# Side-chain changes in a minibinder against an Enterobacteriaceae phage protein

The binder covered a largely hydrophobic surface of its target, a phage protein from Enterobacteriaceae, made up of a strand with accessible backbone, neighbouring helices and a loop near the C-terminus. The 65-residue minibinder laid its third helix along the strand, while its second helix reached toward the target's helices. All complexes were computer models, and every binding outcome was predicted from them rather than measured.

Target sequence: MAESVIKDNAVMHQKKYPKGCLFKSLQLRTSMRDMPFIYRVEMISKTNDSVTMGFRKSPGEAERLYNDIASLSPSEIESAFGSMA

Starting binder: SEIEELIDFVDEVVGGDPKKRRWVLRFIRFLMRISGEPIDEDLLRELKVSVRDFLRLINKFRKAQ

This is the structural model for those sequences.
């Protein structure tokens, strides 16, 4: 295994949502197949499907995006998605 | 412009379904609000990926009903 500065598919940050929320988690991970936008912020559904919330070229910008989304309440997230039900 | 291209993309992927159009546009407004950036080529590319993921999820919810 070749060691690099950036590992593919590495979870850098993760937040789990309470039971009953629309999504089970939010994560920031790397995805080398999406170069140059290798830092991906995504919501993970209860069926393990991902919804891309955004991606960035730099880890600092990606962490900012992750933190902004992580600061949203479950009800704020549900407002963005809830009318699907 | 990027806005015009975004609207054309939305109309292409929702296939004339007015409910999907409403859901997708609400989702886009949400993403643009949290992005805080004016739409450019990079954000447009990002929004297209997010919309495709979102539609995939919507289609699964409707099948599970």
């Amino acid at each position: 295994m070749a060691e690099s500065v950036i590992k593919d598919n590495a979870v850098m940050h993760q937040k789990k949502y309470p039971k009953g929320c629309l999504f089970k988690s939010l994560q920031l991970r790397t995805s080398m197949r999406d170069m140059p936008f290798i830092y991906r912020v995504e919501m993970i559904s209860k069926t393990n499907d991902s919804v891309t919330m955004g991606f960035r070229k730099s880890p600092g910008e990606a962490e900012r995006l992750y933190n902004d989304i992580a600061s949203l309440s479950p009800s704020e997230i549900e407002s963005a998605f809830g009318s699907m039900a | 412009s990027e806005i015009e291209e975004l609207i054309d993309f939305v109309d292409e992927v929702v296939g004339g379904d007015p409910k999907k159009r409403r859901w997708v546009l609400r989702f886009i407004r949400f993403l643009m609000r949290i992005s805080g950036e004016p739409i450019d080529e990079d954000l447009l590319r990002e929004l297209k990926v997010s919309v495709r993921d979102f539609l995939r999820l919507i289609n699964k919810f409707r099948k599970a009903q």

Each design was made from, and compared with, the reference, meaning the best design up to that point. All changes were in the binder, and residues of the target are labelled as such.

Design 1. The change p.Asp53Asn neutralized a helix 3 aspartate that lay against target Val51 and hydrogen-bonded to both the backbone and side chain of target Thr52. Predicted affinity fell sharply, and the starting binder remained the reference. The variant could not be placed reliably on the target. Asparagine is similar in size, so the interaction probably depended on the carboxylate's charge or its paired acceptor oxygens.

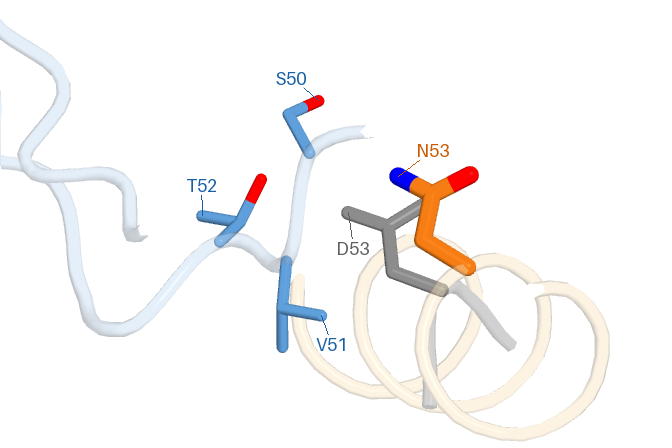
The change p.Asp53Asn, with the old side chain in gray, the new one in orange and target Ser50, Val51 and Thr52 in blue. The close-ups each come from a single predicted structure, whose polar contacts are dashed; the text counts only contacts that most of the models share.

Design 2. In helix 2, p.Trp23Asp replaced a tryptophan that only grazed target Ser83. The calculation favored this design, which became the reference. Asp23 hydrogen-bonded to that serine, and Leu57 took over from Phe54 in contacting target Met84. A small acceptor apparently suited the loop's hydroxyl better than a bulky ring did.

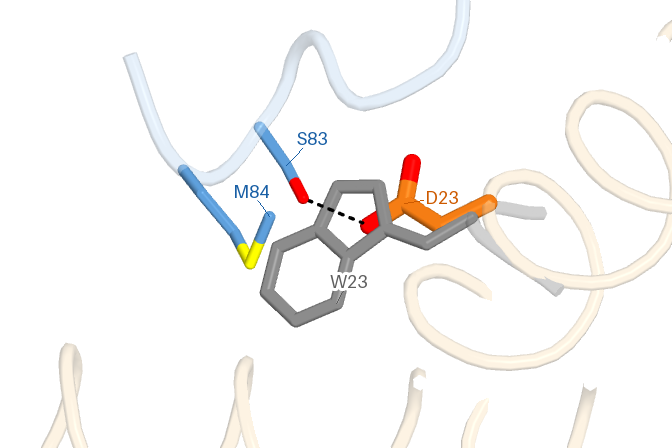
The change p.Trp23Asp beside target Ser83 and Met84.

Design 3. The change p.Val49Trp enlarged a helix 3 residue that rested on target Thr52 and Phe55. Predicted affinity was lower, so valine stayed. Tryptophan kept only the contact with the phenylalanine, suggesting that it was too large to sit closely along the strand.

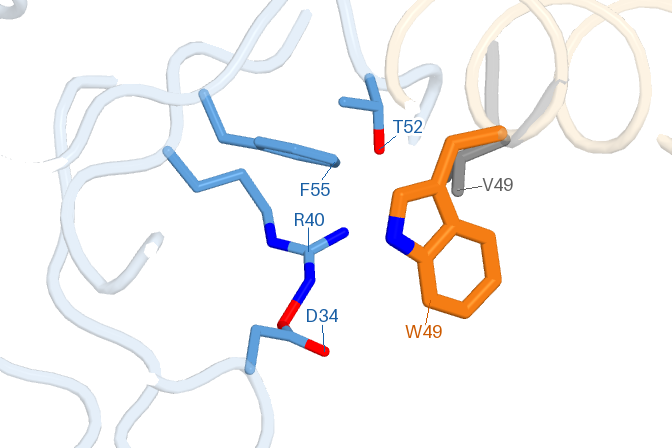
The change p.Val49Trp with target Asp34, Arg40, Thr52 and Phe55.

Design 4. This design combined p.Phe27Tyr, p.Ile34Gln, p.Lys60Gln and p.Phe61Ala. In helix 2, Phe27 had touched target Val51, Met53 and Phe81, and Ile34 target Leu65 and Ile69. In helix 3, Lys60 had formed a salt bridge with target Asp49, and Phe61 had met target Met84. The set was strongly disfavored by the calculation and was dropped. Tyr27 hydrogen-bonded to the backbone of target Thr52 but kept only target Phe81 among its former partners, while the other new residues made marginal contact. Lost nonpolar packing and the lost salt bridge may both have mattered.

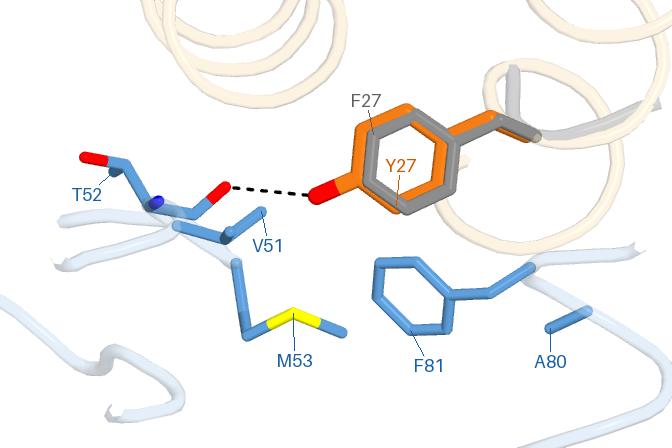
The change p.Phe27Tyr among target Val51, Thr52, Met53 and Phe81.

Design 5. With p.Glu46Gln, an amide replaced a helix 3 glutamate that lay over target Gly54 and Phe55 and formed a salt bridge with target Arg56. Predicted affinity was about the same, and the reference stood. Gln46 hydrogen-bonded to the arginine and to the backbone of target Phe55, perhaps compensating for the missing ion pair.

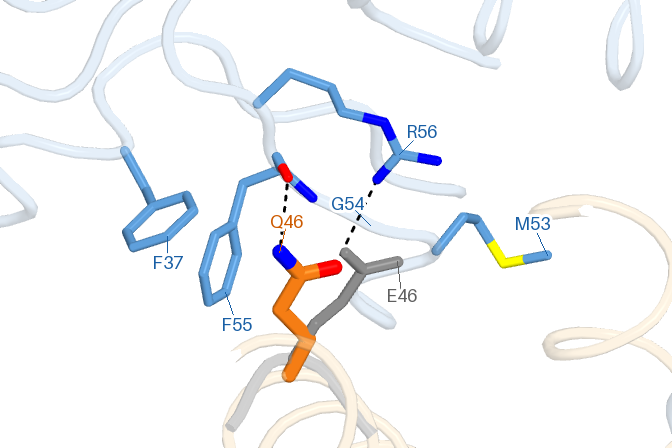
The change p.Glu46Gln near target Gly54, Phe55 and Arg56.

Design 6. The change p.Glu46Met gave the same salt-bridging position a nonpolar side chain. Predicted affinity held roughly level, and glutamate was retained. Methionine still covered target Gly54 and Phe55, which suggested that the bridge to target Arg56 was dispensable.

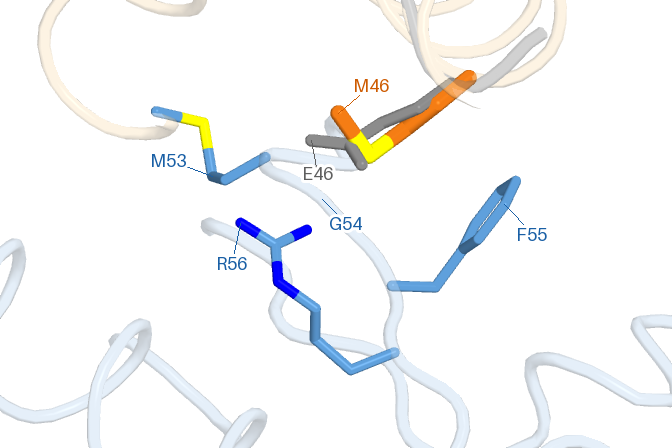
The change p.Glu46Met near target Gly54, Phe55 and Arg56.

Design 7. Here p.Arg26His, p.Phe27Met, p.Phe30Ser and p.Phe61Pro came together. Arg26 in helix 2 had hydrogen-bonded to the backbone of target Ser79. Phe27 had contacted target Val51, Met53 and Phe81, Phe30 target Met53, Leu72 and Ala80, and Phe61 target Met84. The calculation showed no clear preference, and the changes were not kept. His26 bonded to the backbone of target Ser79 and Ala80, and Ser30 to that of the alanine. Met27 retained only target Phe81, and Pro61 had no stable partner. New hydrogen bonds may have balanced the loss of aromatic packing.

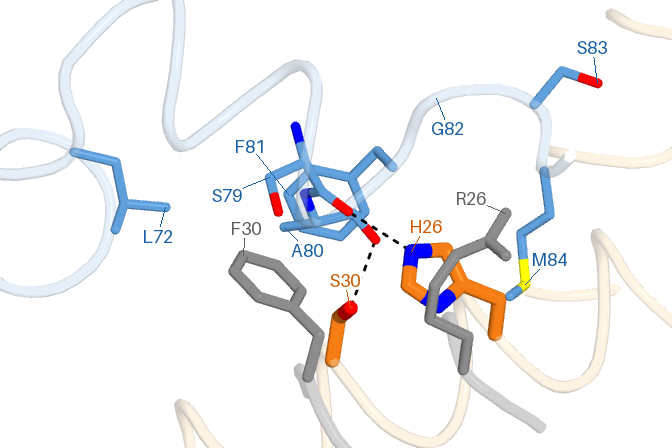
The changes p.Arg26His and p.Phe30Ser with target Leu72 and Ser79 through Met84.

Design 8. In helix 3, p.Phe54Asn removed a ring that leaned on target Phe81. Predicted affinity fell, leaving the reference in place. Asn54 still reached the same partner, and Leu57 gained target Ser45, so the contacts did not readily explain the decline.

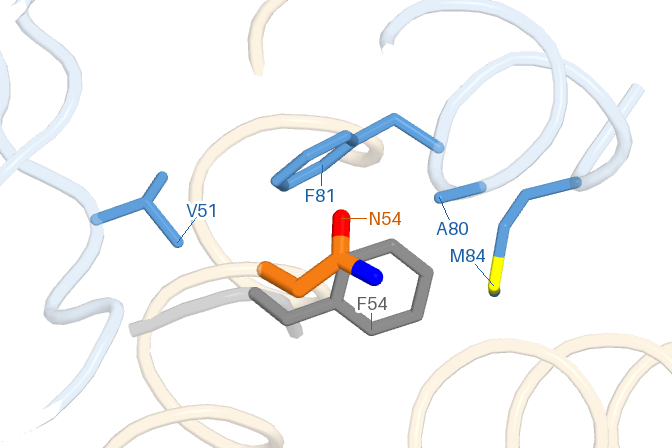
The change p.Phe54Asn with target Val51, Phe81 and Met84.

Design 9. The change p.Leu57Met lengthened a helix 3 side chain nestled among target Phe23, Asp49, Val51 and Met84. Predicted affinity hardly moved, and leucine stayed. Methionine kept those neighbours and added target Ser45 and Phe81. The cost of ordering a more flexible side chain may have cancelled that gain.

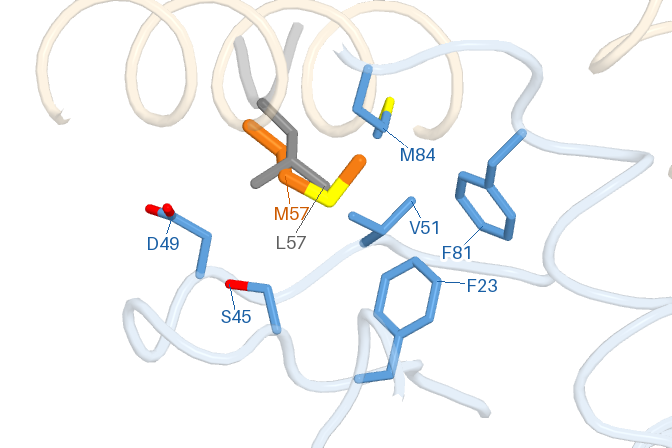
The change p.Leu57Met amid target Phe23, Ser45, Asp49, Val51, Phe81 and Met84.

Design 10. This design carried p.Lys19Glu and p.Ile28Val in helix 2, with p.Asp42Glu and p.Phe54His in helix 3. Lys19 and Ile28 had lacked lasting contact with the target, whereas Asp42 had touched target Phe37 and Phe54 target Phe81. Predicted affinity rose, and the whole set entered the reference. Glu42 and His54 kept those partners, and Glu42 added a salt bridge to target Lys57. Glu19 brushed target Ser83, and Val28 stayed out of contact. Elsewhere, Asp23 gained contact with target Gly82 and a backbone hydrogen bond to target Ser83, while Ile34 loosened from target Ile69. The added polar contacts may have helped, but no single change could be credited.

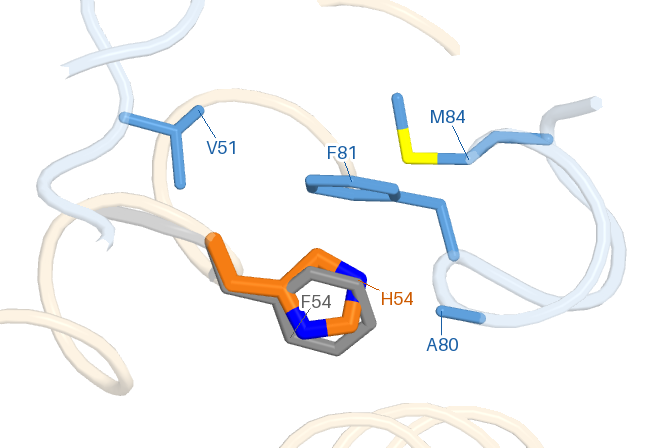
The change p.Phe54His with target Val51, Phe81 and Met84.

Design 11. The change p.Ser50Asn altered a helix 3 serine that hydrogen-bonded to the backbone of target Thr52. Predicted affinity was far lower, and serine was kept. Asn50 bonded to the same backbone, so the contacts left the loss unexplained. Possibly only a small residue fitted comfortably this near the strand.

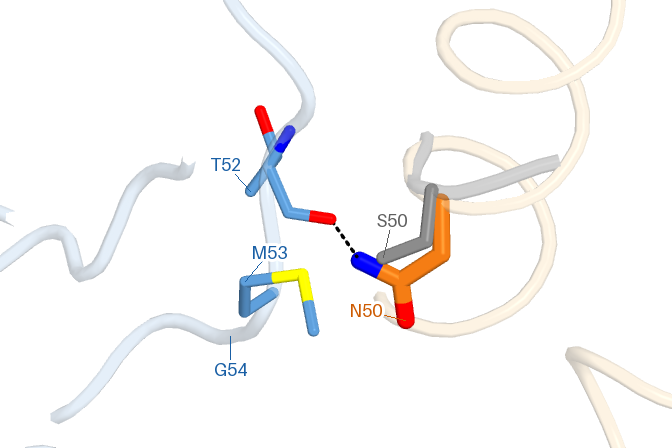
The change p.Ser50Asn alongside target Thr52, Met53 and Gly54.

Design 12. With p.Asp53Leu, a hydrocarbon side chain replaced the carboxylate that touched target Val51 and bonded to target Thr52. The calculation strongly disfavored the change, and it was discarded. As with asparagine, no dependable binding arrangement emerged. Leucine's side chain cannot form hydrogen bonds, which again pointed to a specific polar requirement.

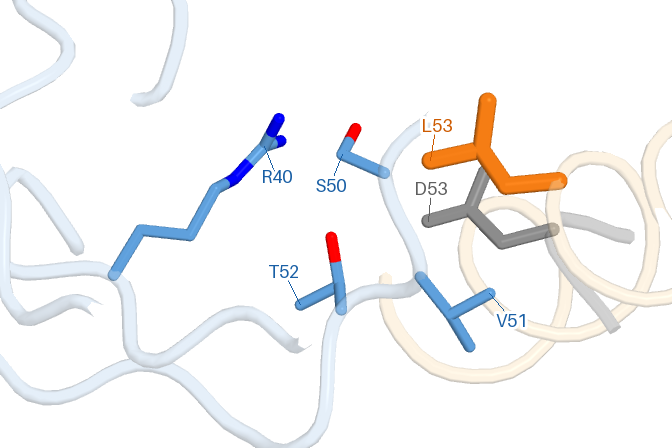
The change p.Asp53Leu with target Arg40, Ser50, Val51 and Thr52.

Design 13. The change p.Glu46Gln recurred in the newer reference, where Glu46 still contacted target Gly54 and Phe55 and paired with target Arg56. Predicted affinity was higher, and this design became the reference. Gln46 lay against target Phe55 and hydrogen-bonded to its backbone, while the bridge from Glu42 to target Lys57 disappeared. The same change had been neutral in design 5, so its benefit seemed to depend on the changes from design 10, perhaps through relief of repulsion with Glu42, one helical turn away.

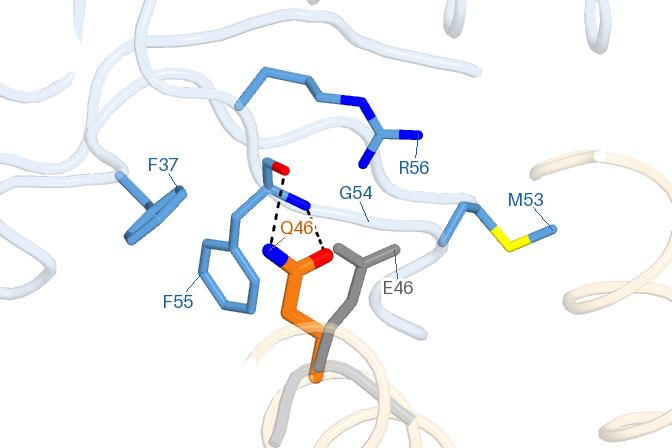
The change p.Glu46Gln with target Phe37, Gly54, Phe55 and Arg56.

Design 14. Near the end of helix 3, p.Phe61Met replaced a ring resting on target Met84. Predicted affinity was essentially unchanged, so the reference held. Met61 preserved that contact and also reached target Leu22, implying that an aromatic ring was not required.

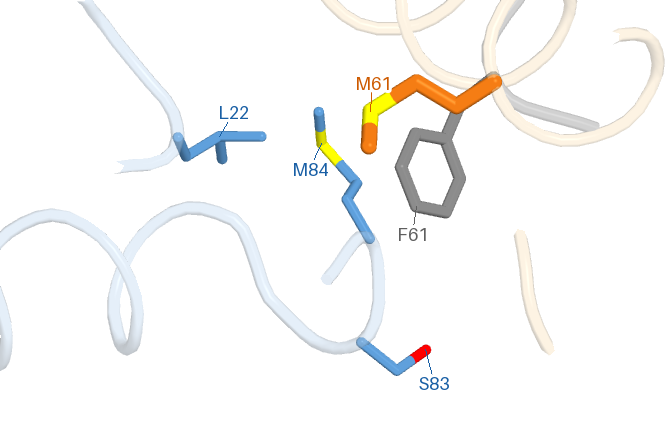
The change p.Phe61Met near target Leu22, Ser83 and Met84.

Design 15. The change p.His54Asn shortened the residue facing target Phe81. It was neither favored nor disfavored by the calculation, and histidine remained. Asn54 only skimmed target Val51, Phe81 and Met84, so histidine's packing probably contributed little. Asparagine had lost to phenylalanine in design 8, but in a different surrounding sequence.

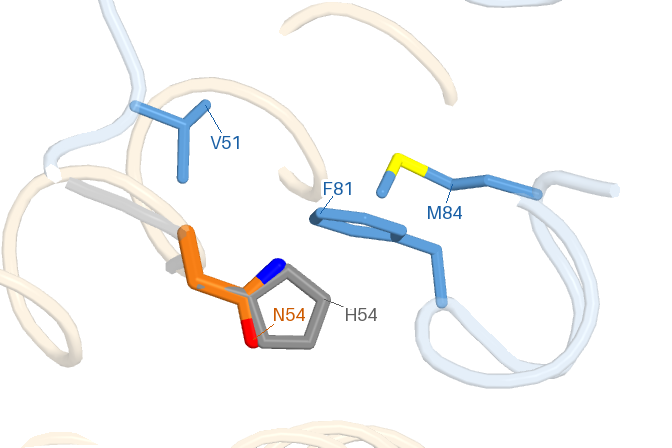
The change p.His54Asn with target Val51, Phe81 and Met84.

Design 16. This design joined p.Phe27Trp, p.Asp53Ser, p.Arg56Ala and p.Ile58Leu. Phe27 had sat against target Val51, Met53 and Phe81, and Asp53 had bonded to target Thr52. Binder Arg56 had grazed target Ser50, and Ile58 had touched target Met84. Predicted affinity fell, and none of the changes was carried forward. Trp27 added target Ala80, Ala56 made no consistent contact, and Leu58 shifted to target Phe81. Ser53 bonded to the backbone of target Thr52 but not its side chain, and Asp23 let go of target Gly82 and Ser83. The lost hydrogen bonds were a plausible cause, although the changes could not be separated.

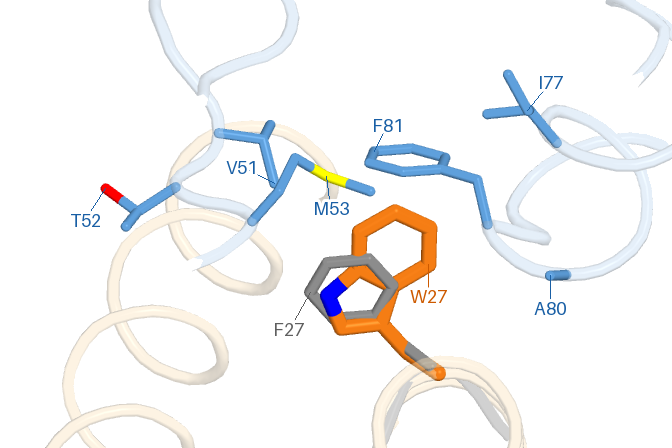
The change p.Phe27Trp among target Val51, Met53, Ala80 and Phe81.

Design 17. The change p.Phe61Tyr added a hydroxyl to the ring beside target Met84. Predicted affinity stayed about level, and phenylalanine was retained. Tyr61 made the same contact, its hydroxyl apparently finding no useful partner.

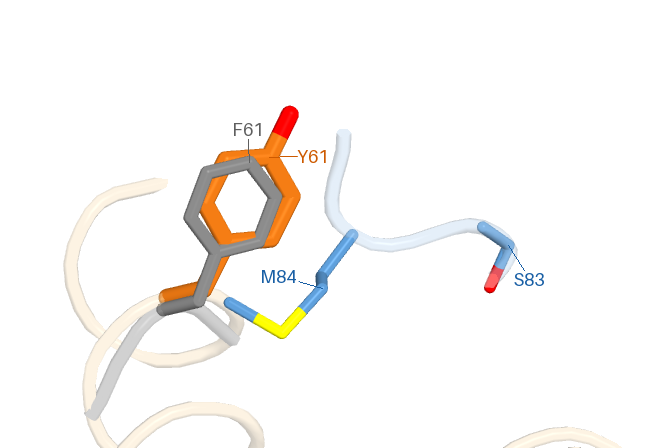
The change p.Phe61Tyr beside target Ser83 and Met84.

Design 18. In helix 2, p.Ile34Ser replaced an isoleucine that by now only lightly touched target Leu65, Asp68 and Ile69. Predicted affinity fell steeply, so isoleucine stayed. Ser34 had no persistent contact with the target. Such faint contacts hardly explained so large a loss, though isoleucine may have shielded nearby nonpolar surface or supported the binder's fold.

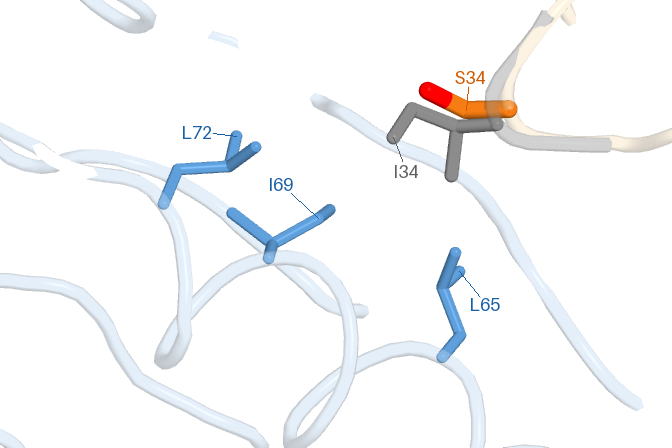
The change p.Ile34Ser with target Leu65, Ile69 and Leu72.

Design 13 was the best overall, with a confidently modelled interface and a far higher predicted affinity than the starting binder. It carried p.Lys19Glu, p.Trp23Asp, p.Ile28Val, p.Asp42Glu, p.Glu46Gln and p.Phe54His.

Final binder: SEIEELIDFVDEVVGGDPEKRRDVLRFVRFLMRISGEPIDEELLRQLKVSVRDHLRLINKFRKAQ

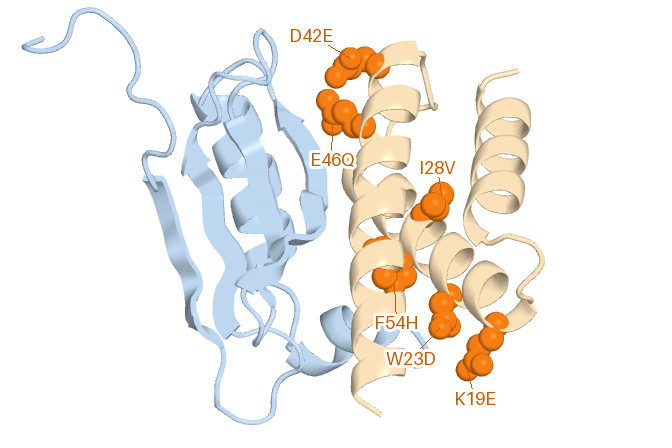
The whole final complex, with the target in pale blue, the binder in pale orange and the side chains that differ from the start as orange spheres.

Along the target's strand, the predictions favored compact side chains: Asp53 and Ser50 on the binder to hydrogen-bond with target Thr52, and Val49 to fit beside them. They also favored aspartate over tryptophan at binder position 23, facing target Ser83, and, in the later sequence, glutamine at position 46 against the backbone of target Phe55.

Nonpolar contact in the model came from binder Phe27, Phe30 and Leu31 around target Met53, and from Leu57, Ile58 and Phe61 around target Met84. Position 57 tolerated methionine, and position 61 methionine or tyrosine, while the needs of positions 27 and 30 were never tested singly. Hydrophobic Ile34 was worth keeping despite its light contact. By these predictions, the changes to avoid were removing the carboxylate at 53, enlarging 49 to tryptophan or 50 to asparagine, and placing a small polar residue at 34.